The target was the DUF3060 domain-containing protein of Mycobacterium yunnanensis.

Target sequence: MHVRSWRLLVAAMGATVLAGCSDSGAPTVTAGSSGVQVEIANTINYGSVGTTTEIDCADGKSLTVGGSNNTLQVKGRCTNVNVGGADNKLTFAEITDALNVVGLNNTVSYSAGQPRVEDTGAGNSIRRG

Starting minibinder: SKARRREVMRILKDEKQFLKNIFDQLPKKGGKKEQDRVLNAAKEAILEDLSKSMNKDELKFMRRELEKAVKYLLSQ

Predicted structure:
């Protein structure tokens, strides 16, 4: 009762989305000028081609980039970052745990955090700052 | 051109891997309808994104190949 009543009130306040049994954490797919973004649990998957946009890790999401020729500014606090794909230019505000780059000719920089950094791809450039 | 064909094939490879990564993150049990929904939505989002830079023939090729990829993943 108390949990369902509270959740129903929140759902009613957000009235555009009826509570399905998996709405909290349900996979989302977005497309448009911001490109292709698929979020599953706490991981953002970005797979567009030739986009320039901003991504928000918020407070601890992980990010996997698999598209190509994207220029992405990533704000918020990213926990684990995996970069595949090719010719991406990525600028992160903060990466806390891990940065793994396995793609081709990607450029990655981050302003804050002390992630474990691993580059097993080719032609990638990774720098702090 | 030869360079253009190589680029289109690389994009196809990257997008197939993107779909596979999404599939691998989705719940396996009781999730066939959810897998279908998410993979087909991702496919349509990819094709919409590619329409900004690919011509009609390239998009037709990409749609055919991505449809095959989705069917293959769903058959697993």
């Amino acid at each position: 009762m108390h949990v369902r009543s509270w959740r129903l009130l929140v759902a009613a306040m957000g009235a555009t989305v009826l509570a399905g049994c998996s709405d909290s954490g349900a996979p989302t797919v977005t497309a448009g000028s911001s490109g292709v973004q698929v979020e599953i649990a706490n991981t953002i998957n970005y797979g567009s081609v030739g986009t320039t946009t901003e991504i928000d890790c918020a407070d601890g999401k992980s990010l996997t980039v698999g598209g190509s020729n994207n220029t992405l500014q990533v704000k918020g606090r990213c926990t684990n970052v995996n970069v595949g794909g090719a010719d991406n230019k990525l600028t992160f505000a903060e990466i806390t745990d891990a940065l793994n780059v396995v793609g081709l000719n990607n450029t990655v920089s981050y302003s804050a955090g002390q992630p474990r950094v691993e580059d097993t791809g080719a032609g990638n450039s990774i720098r702090r700052g | 051109s030869k360079a253009r064909r190589r680029e289109v094939m690389r994009i196809l490879k990257d997008e197939k891997q993107f779909l596979k990564n999404i599939f691998d993150q989705l719940p396996k049990k009781g999730g066939k309808k959810e897998q279908d929904r998410v993979l087909n939505a991702a496919k349509e989002a990819i094709l919409e994104d590619l329409s900004k830079s690919m011509n009609k023939d390239e998009l037709k090729f990409m749609r055919r190949e991505l449809e095959k990829a989705v069917k293959y993943l769903l058959s697993q």

All structures and binding effects described here were predicted by computation, and none was measured experimentally.

## Mutant 1

Asp14Ser/Phe18Met/Glu34Ala was made in the starting design, which served as the initial reference. In the binder's first helix, Asp14 grazed target Gly66, and Phe18 lay against target Val36, Val38, Asn45, Tyr46 and Gly47; Glu34, in the second helix, met target Pro27. Predicted affinity decreased sharply. Ser14 hydrogen-bonded to the target's Gly67 backbone, but Met18 missed Gly47 and Ala34 lost Pro27. A flexible chain may have covered this patch less well than a flat ring.

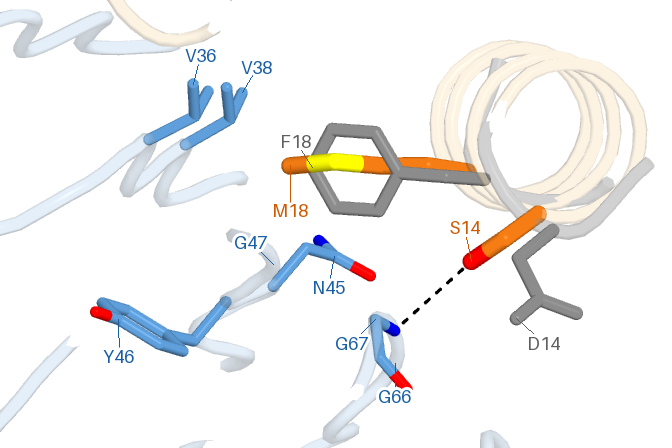
Phe18Met and Asp14Ser near target Val36, Gly47 and Gly67, with old side chains gray, new ones orange and target residues blue. Only one of the repeated predictions is pictured each time, with dashes for its possible hydrogen bonds; some don't hold up in repeat predictions, and the text doesn't count them.

## Mutant 2

Arg10Met/Phe18Leu replaced the same ring and a first-helix arginine that brushed target Ser68 and Ala86. The modelled interaction became much weaker. Met10 made no lasting contact, and Leu18 retained only target Val36, suggesting that hydrophobicity without the ring's reach was insufficient.

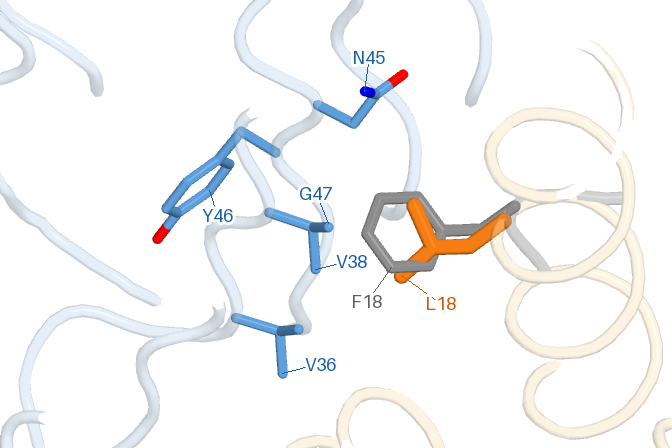
Phe18Leu beside target Val36, Val38 and Tyr46.

## Mutant 3

Phe18Tyr/Glu48Ser added a hydroxyl to the ring and shortened a second-helix residue that skimmed target Ala31 and Gly32. The mutant ranked far worse. Tyr18 hydrogen-bonded to the target's Asn45 backbone but lost Val38, while Ser48 disengaged. Accommodating the hydroxyl may have displaced the ring, although either substitution could have been responsible.

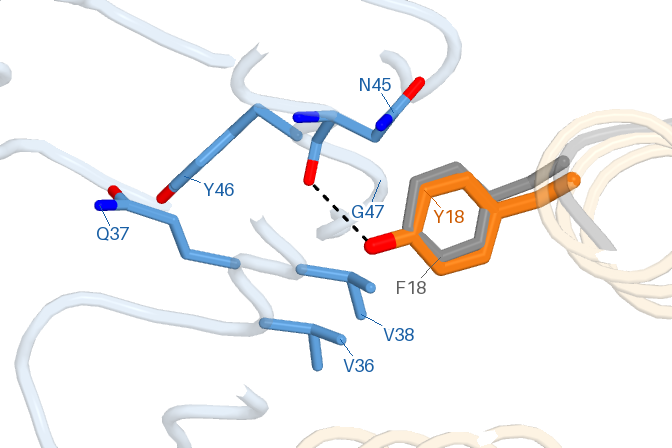
Phe18Tyr beside target Val38 and Asn45.

## Mutant 4

Phe18Leu/Ala42Val/Leu50Met also altered the second helix, where Ala42 lightly met target Val29 and Val38, and Leu50 rested on target Val49. The combination was predicted to diminish binding greatly. Val42 engaged both its valines more fully and Met50 kept Val49, but Leu18 held only target Val36 and Asn45, and several binder contacts with Pro27 disappeared. The added packing apparently could not offset these losses.

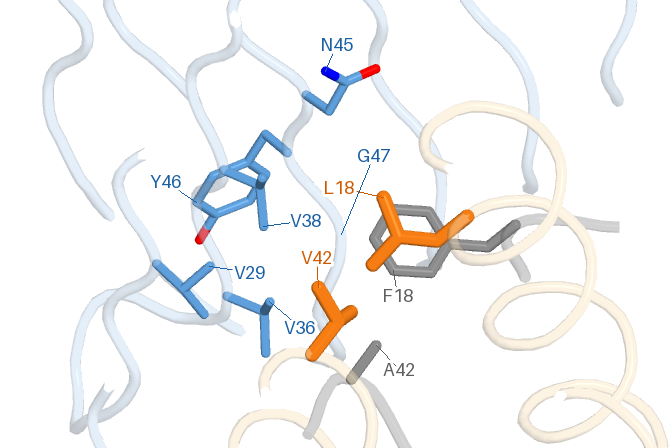
Phe18Leu and Ala42Val near target Val29, Val36 and Val38.

## Mutant 5

Gln25Tyr/Ala41Phe/Leu50Ser changed a first-helix glutamine that touched target Ile40 and hydrogen-bonded to Asn45, together with second-helix residues covering target Val29 and Val49, respectively. It ranked far worse, and no reliable binding arrangement emerged. The new rings may have crowded the interface, but there were no dependable contacts to test this.

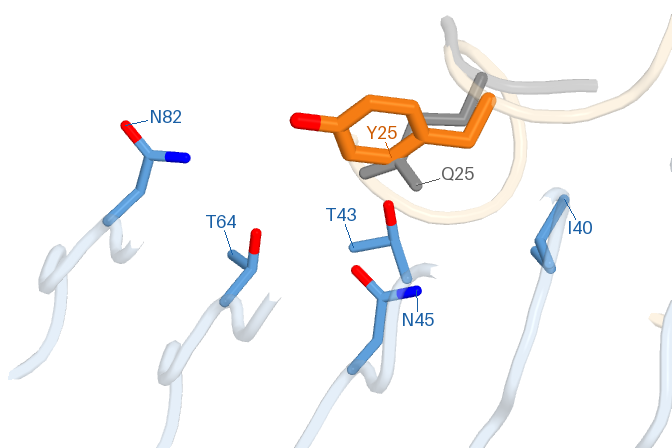
Gln25Tyr near target Ile40, Thr43 and Asn45.

## Mutant 6

Phe18Leu/Ile46Val/Glu48Asp reduced the ring, an isoleucine lying against target Val36, and the glutamate near target Ala31 and Gly32. Predicted affinity again decreased steeply. Val46 preserved its contact, Asp48 had none that persisted, and Leu18 reached only target Asn45. Leucine had now fared poorly with different partners, implicating loss of the ring.

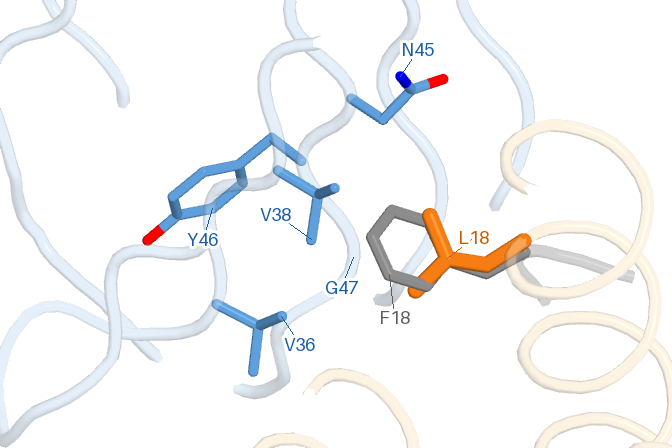
Phe18Leu beside target Val36, Asn45 and Gly47.

## Mutant 7

Ile11Glu/Asp49Glu involved a first-helix isoleucine at the edge of target Val49 and a second-helix aspartate that contacted target Val36 and Ser48 and hydrogen-bonded to the Val49 backbone. This pair was expected to hurt binding substantially. Glu49 kept those interactions and added a hydrogen bond to target Ser48, Glu11 remained marginal, and binder Lys52 lost its bond to the target's Gly32 backbone. These small shifts did not readily explain so large an effect.

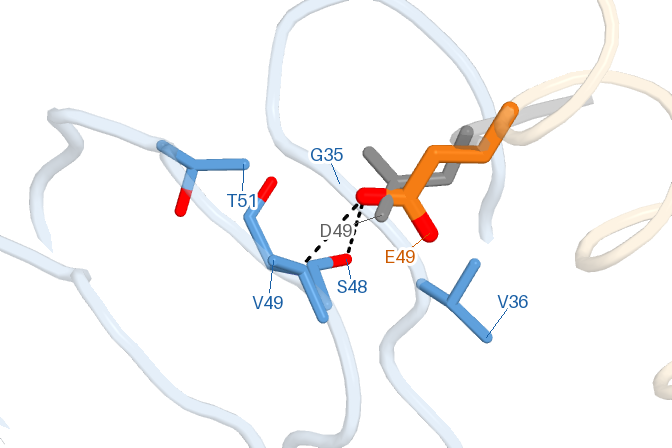
Asp49Glu beside target Val36, Ser48 and Val49.

## Mutant 8

Glu7Arg/Glu15Tyr removed acidic groups from the first helix. Glu7 had no stable target contact, and Glu15 brushed target Gly47 and Val49. Predicted affinity was essentially unchanged, and the reference was retained. Tyr15 settled against target Gly47 and Arg7 grazed Val49, contacts that were perhaps too peripheral to matter.

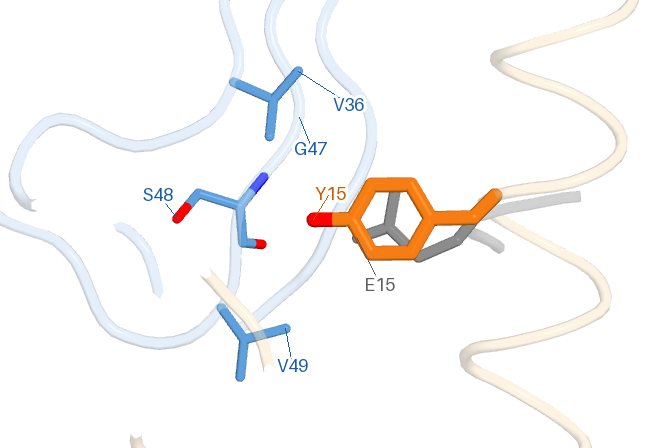
Glu15Tyr beside target Gly47 and Val49.

## Mutant 9

Arg10His/Ala41Gln/Leu50Thr replaced the arginine near target Ser68 and Ala86, the alanine on target Val29 and the leucine on target Val49. The mutant ranked better and became the reference, carrying all three substitutions forward. Gln41 maintained contact with Val29, whereas His10 and Thr50 only skimmed Ala86 and Val49, respectively. Glutamine's methylene groups could cover a valine while leaving the amide in solvent, but the contacts neither explained the gain nor singled out a substitution.

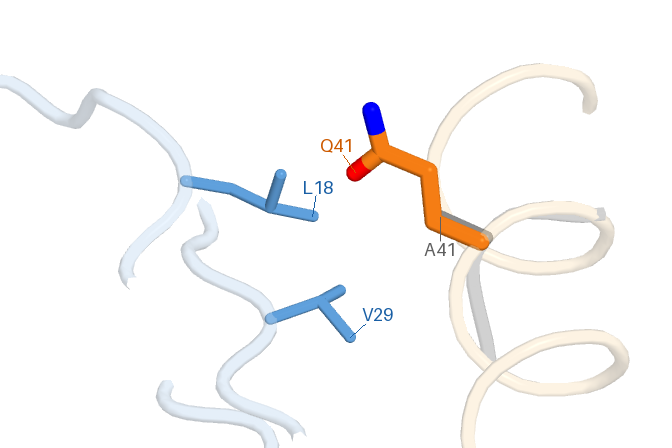
Ala41Gln near target Leu18 and Val29.

## Mutant 10

Leu26Arg/Asp49Glu/Lys52Arg changed the binder's loop leucine, which lay against target Pro27 and Ile40, the aspartate bonded to the target's Val49 backbone, and the lysine bonded to its Gly32 backbone. Relative to the new reference, the modelled interaction weakened markedly. Arg26 left the target, Glu49 bonded to target Ser48 instead of Val49, and Arg52 merely grazed Gly32. Lost nonpolar packing and lost backbone hydrogen bonds probably both contributed.

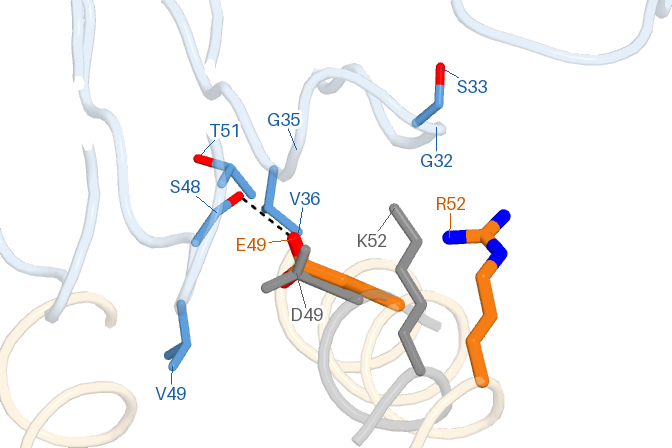
Asp49Glu and Lys52Arg near target Gly32, Ser48 and Val49.

## Mutant 11

Phe23Tyr/Gln41Glu/Asp49Asn altered a first-helix residue without lasting target contact, the glutamine on target Val29, and the aspartate beside target Val36, Ser48 and Val49. Predicted affinity decreased. The substituted positions kept their previous contacts, although binder Ile22 lost target Asn45. Moving a negative charge from a backbone-binding site to a position beside a valine may have been unfavorable.

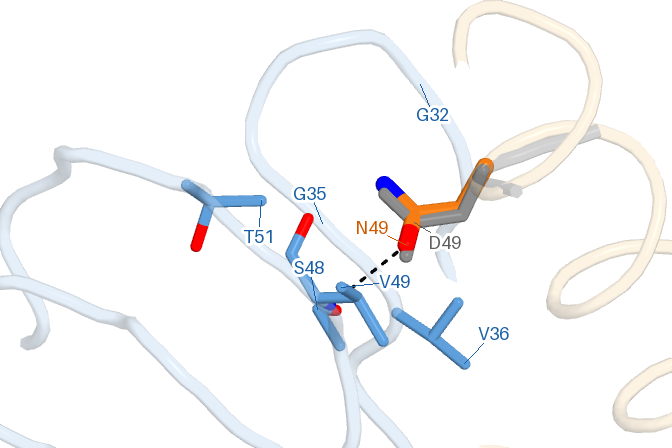
Asp49Asn beside target Val36, Ser48 and Val49.

## Mutant 12

Ile11His/Glu15Gln modified the first helix, where Ile11 now rested on target Val49 and Glu15 brushed target Gly47, Ser48 and Val49. The pair was predicted to diminish binding. His11 still met Val49 and Gln15 hydrogen-bonded to the Gly47 backbone, but binder Asp49 lost its Ser48 contact and Val49 backbone bond. The new bond may have come at the expense of a more useful one.

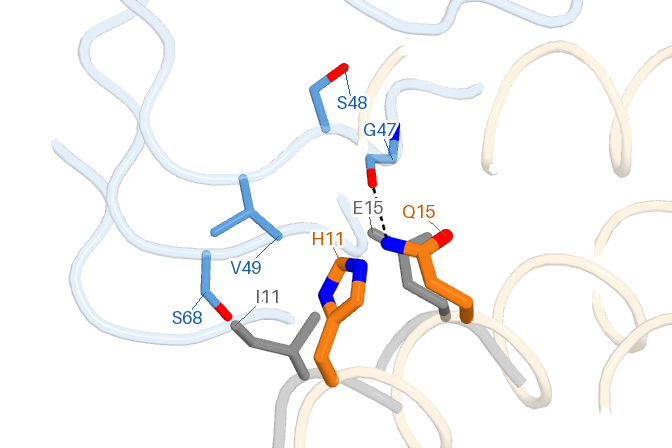
Glu15Gln and Ile11His near target Gly47, Ser48 and Val49.

## Mutant 13

Ala45Glu/Glu48Gln replaced a second-helix alanine lying against target Val36 and the glutamate bordering target Ala31 and Gly32. The result ranked far worse. Glu45 reached target Ala31 as well as Val36, but Gln48 disengaged and binder Ile11 lost target Val49. A carboxylate between nonpolar residues would be costly to desolvate, which may have outweighed the extra contact.

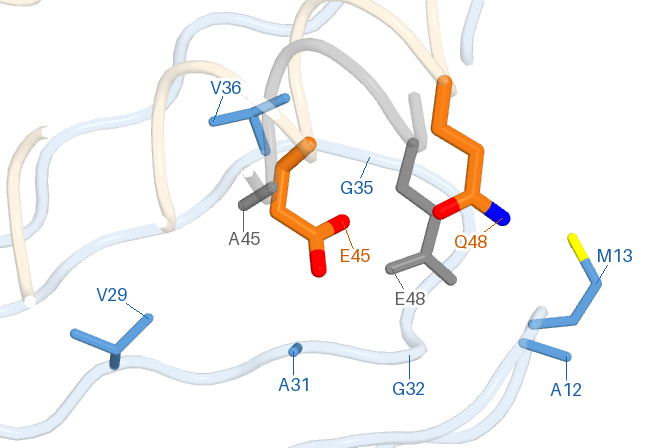
Ala45Glu and Glu48Gln near target Ala31, Gly32 and Val36.

## Mutant 14

Glu15Gln/Phe18Val/Gln41Trp changed the glutamate near target Gly47, the ring spanning target Val36 to Gly47, and the glutamine on target Val29. The substitutions were expected to hurt binding severely, and the binder could not be placed with confidence. Valine was plausibly too small to replace the ring, and tryptophan, like phenylalanine earlier, may have been too bulky at position 41.

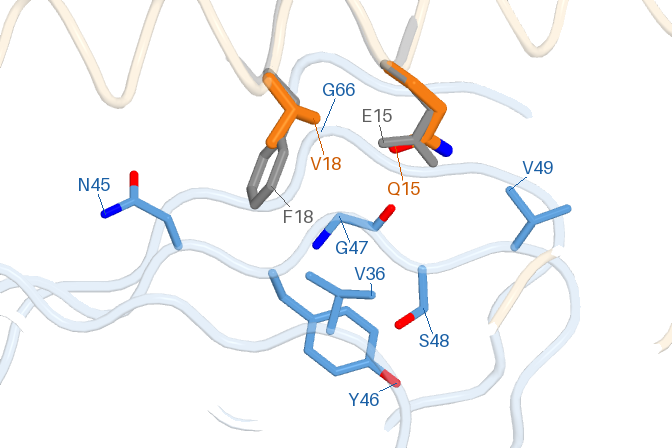
Phe18Val and Glu15Gln, laid onto the earlier design's pose, near target Val36, Tyr46 and Gly47.

## Mutant 15

Ile22Leu/Glu34Gly exchanged a first-helix isoleucine touching target Val38, Ile40 and Asn45, and the glutamate against target Pro27. The modelled interaction became weaker. Leu22 retained the same partners, but Gly34 lost Pro27, and binder Arg37 no longer hydrogen-bonded to that proline's backbone. Glycine, which lacks a side chain and tends to destabilize helices, was the likelier cause.

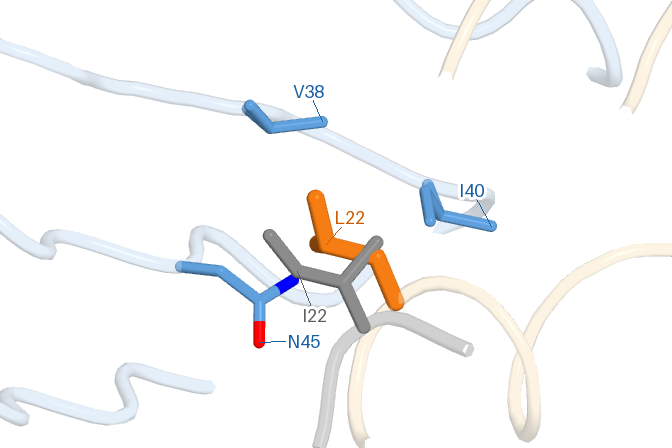
Ile22Leu beside target Val38, Ile40 and Asn45.

## Mutant 16

Gln25Lys/Ala45Val replaced the glutamine that met target Ile40 and bonded to Asn45, and the alanine facing target Val36. This mutant ranked far worse and yielded no trustworthy complex. Lysine could not reproduce the amide's hydrogen-bonding pattern, and a branched valine may have crowded a close approach between the chains; neither explanation was tested separately.

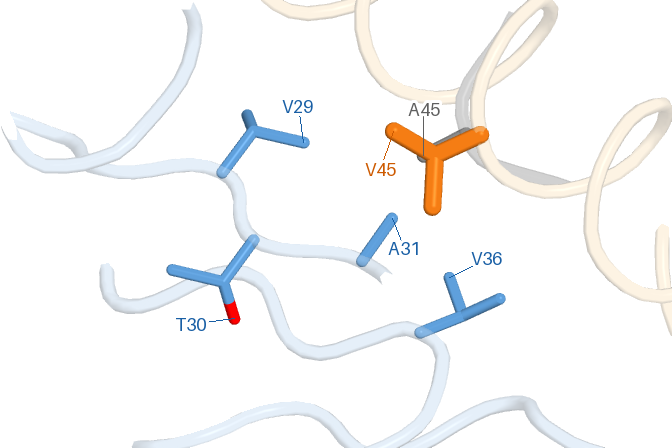
Ala45Val near target Val29, Ala31 and Val36.

## Mutant 17

Asp14Trp/Ile22Leu changed the aspartate that grazed target Gly66 and Ser68, along with the isoleucine on target Val38, Ile40 and Asn45. The pair was predicted to boost binding, and both substitutions entered the reference. Trp14 lay across target Gly85, Ala86 and Gly103, Leu22 preserved the existing contacts, and binder Thr50 drew closer to target Val49. Such small loop residues could offer an indole an accessible, flat surface. Since Leu22 had also appeared in a poorer mutant, tryptophan was the more probable source of the gain, though it was not tested alone.

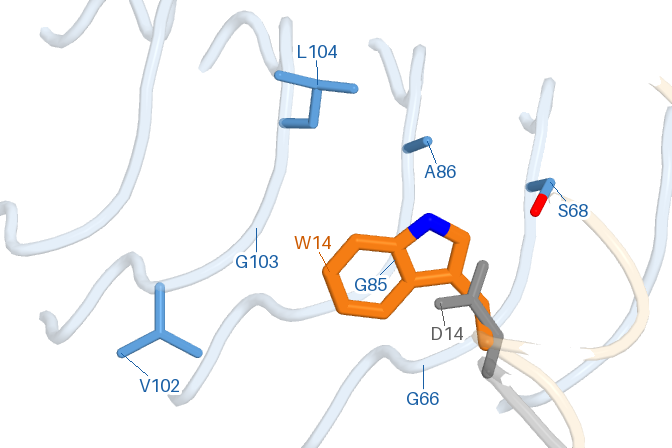
Asp14Trp near target Gly85, Ala86 and Gly103.

## Mutant 18

Leu22Met/Leu26Glu replaced the leucine on target Val38, Ile40 and Asn45 and the loop leucine bridging target Pro27 and Ile40. Predicted affinity fell far below that of the updated reference. Met22 kept its partners, but Glu26 lost Pro27 and binder Phe18 lost target Val38. Together with the earlier arginine, this suggested that charge of either sign suited position 26 poorly.

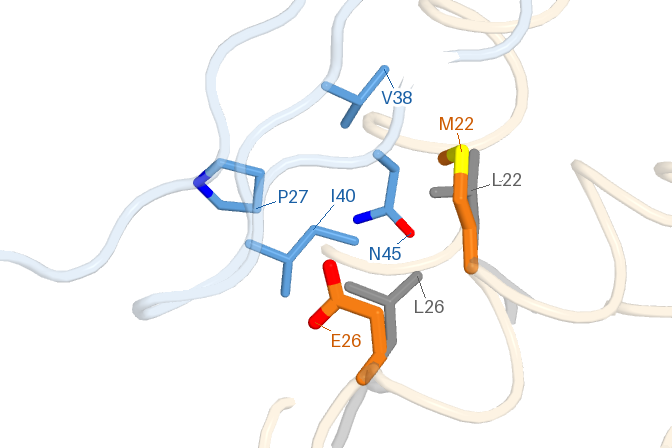
Leu22Met and Leu26Glu near target Pro27, Val38 and Ile40.

## Mutant 19

Glu7Leu/Phe18Asn/Lys52Arg altered a glutamate without stable target contact, the ring over target Val36, Val38 and Asn45 to Gly47, and a lysine now only brushing target Gly32. The modelled interaction became far weaker. Leu7 stayed clear of the target and Arg52 bonded to the Gly32 backbone, but Asn18 touched only target Gly66, and binder Thr50 lost Val49. A small polar residue probably left the ring's hydrophobic site unfilled.

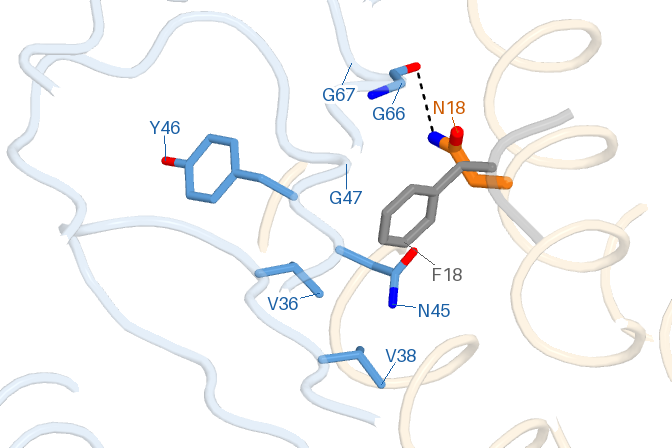
Phe18Asn near target Val36, Val38 and Gly66.

## The final design and the target's preferences

The best design was mutant 17, which carried Arg10His/Asp14Trp/Ile22Leu/Ala41Gln/Leu50Thr. It ranked far better than the starting design, and its interface was predicted with confidence.

Final sequence: SKARRREVMHILKWEKQFLKNLFDQLPKKGGKKEQDRVLNQAKEAILEDTSKSMNKDELKFMRRELEKAVKYLLSQ

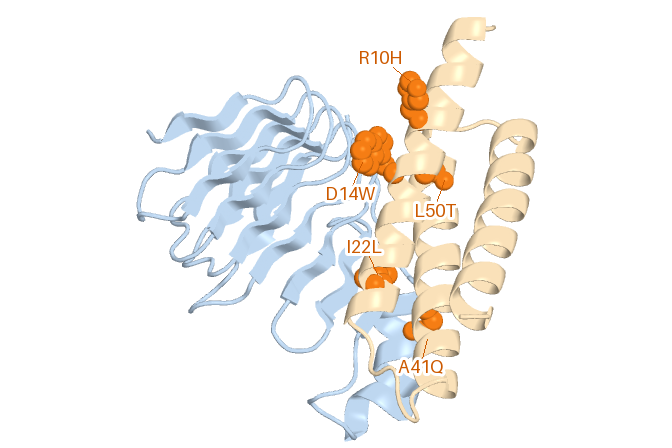
The final complex, with the target pale blue, the binder pale orange and side chains differing from the start as orange spheres.

The predictions favored a hydrophobic center formed by binder Phe18 over the target's Val36, Val38, Asn45 and Tyr46 strand residues and adjoining Gly47. Every mutant lacking this phenylalanine ranked far worse, although each carried other substitutions. Around it, the preferred design placed Trp14 on the target's Gly85, Ala86 and Gly103 loops, leucine or isoleucine at position 22 on Val38 and Ile40, and Leu26 between Pro27 and Ile40. Binder Val38 also covered target Pro27, Ala45 and Ile46 faced target Val36, and Ile11 and Thr50 flanked target Val49.

Among polar residues, the models favored keeping binder Gln25 bonded to target Asn45, Asp49 bonded to the Val49 backbone, Glu34 and Arg37 at Pro27, and Gln41 over Val29. They argued against charge at position 26, enlargement of Ala45, aromatic bulk at 41, glycine at 34, and replacement of Gln25 or Asp49, with the caveat that all were tested in combinations. Additional hydrogen bonds repeatedly failed to raise predicted affinity when established contacts were lost.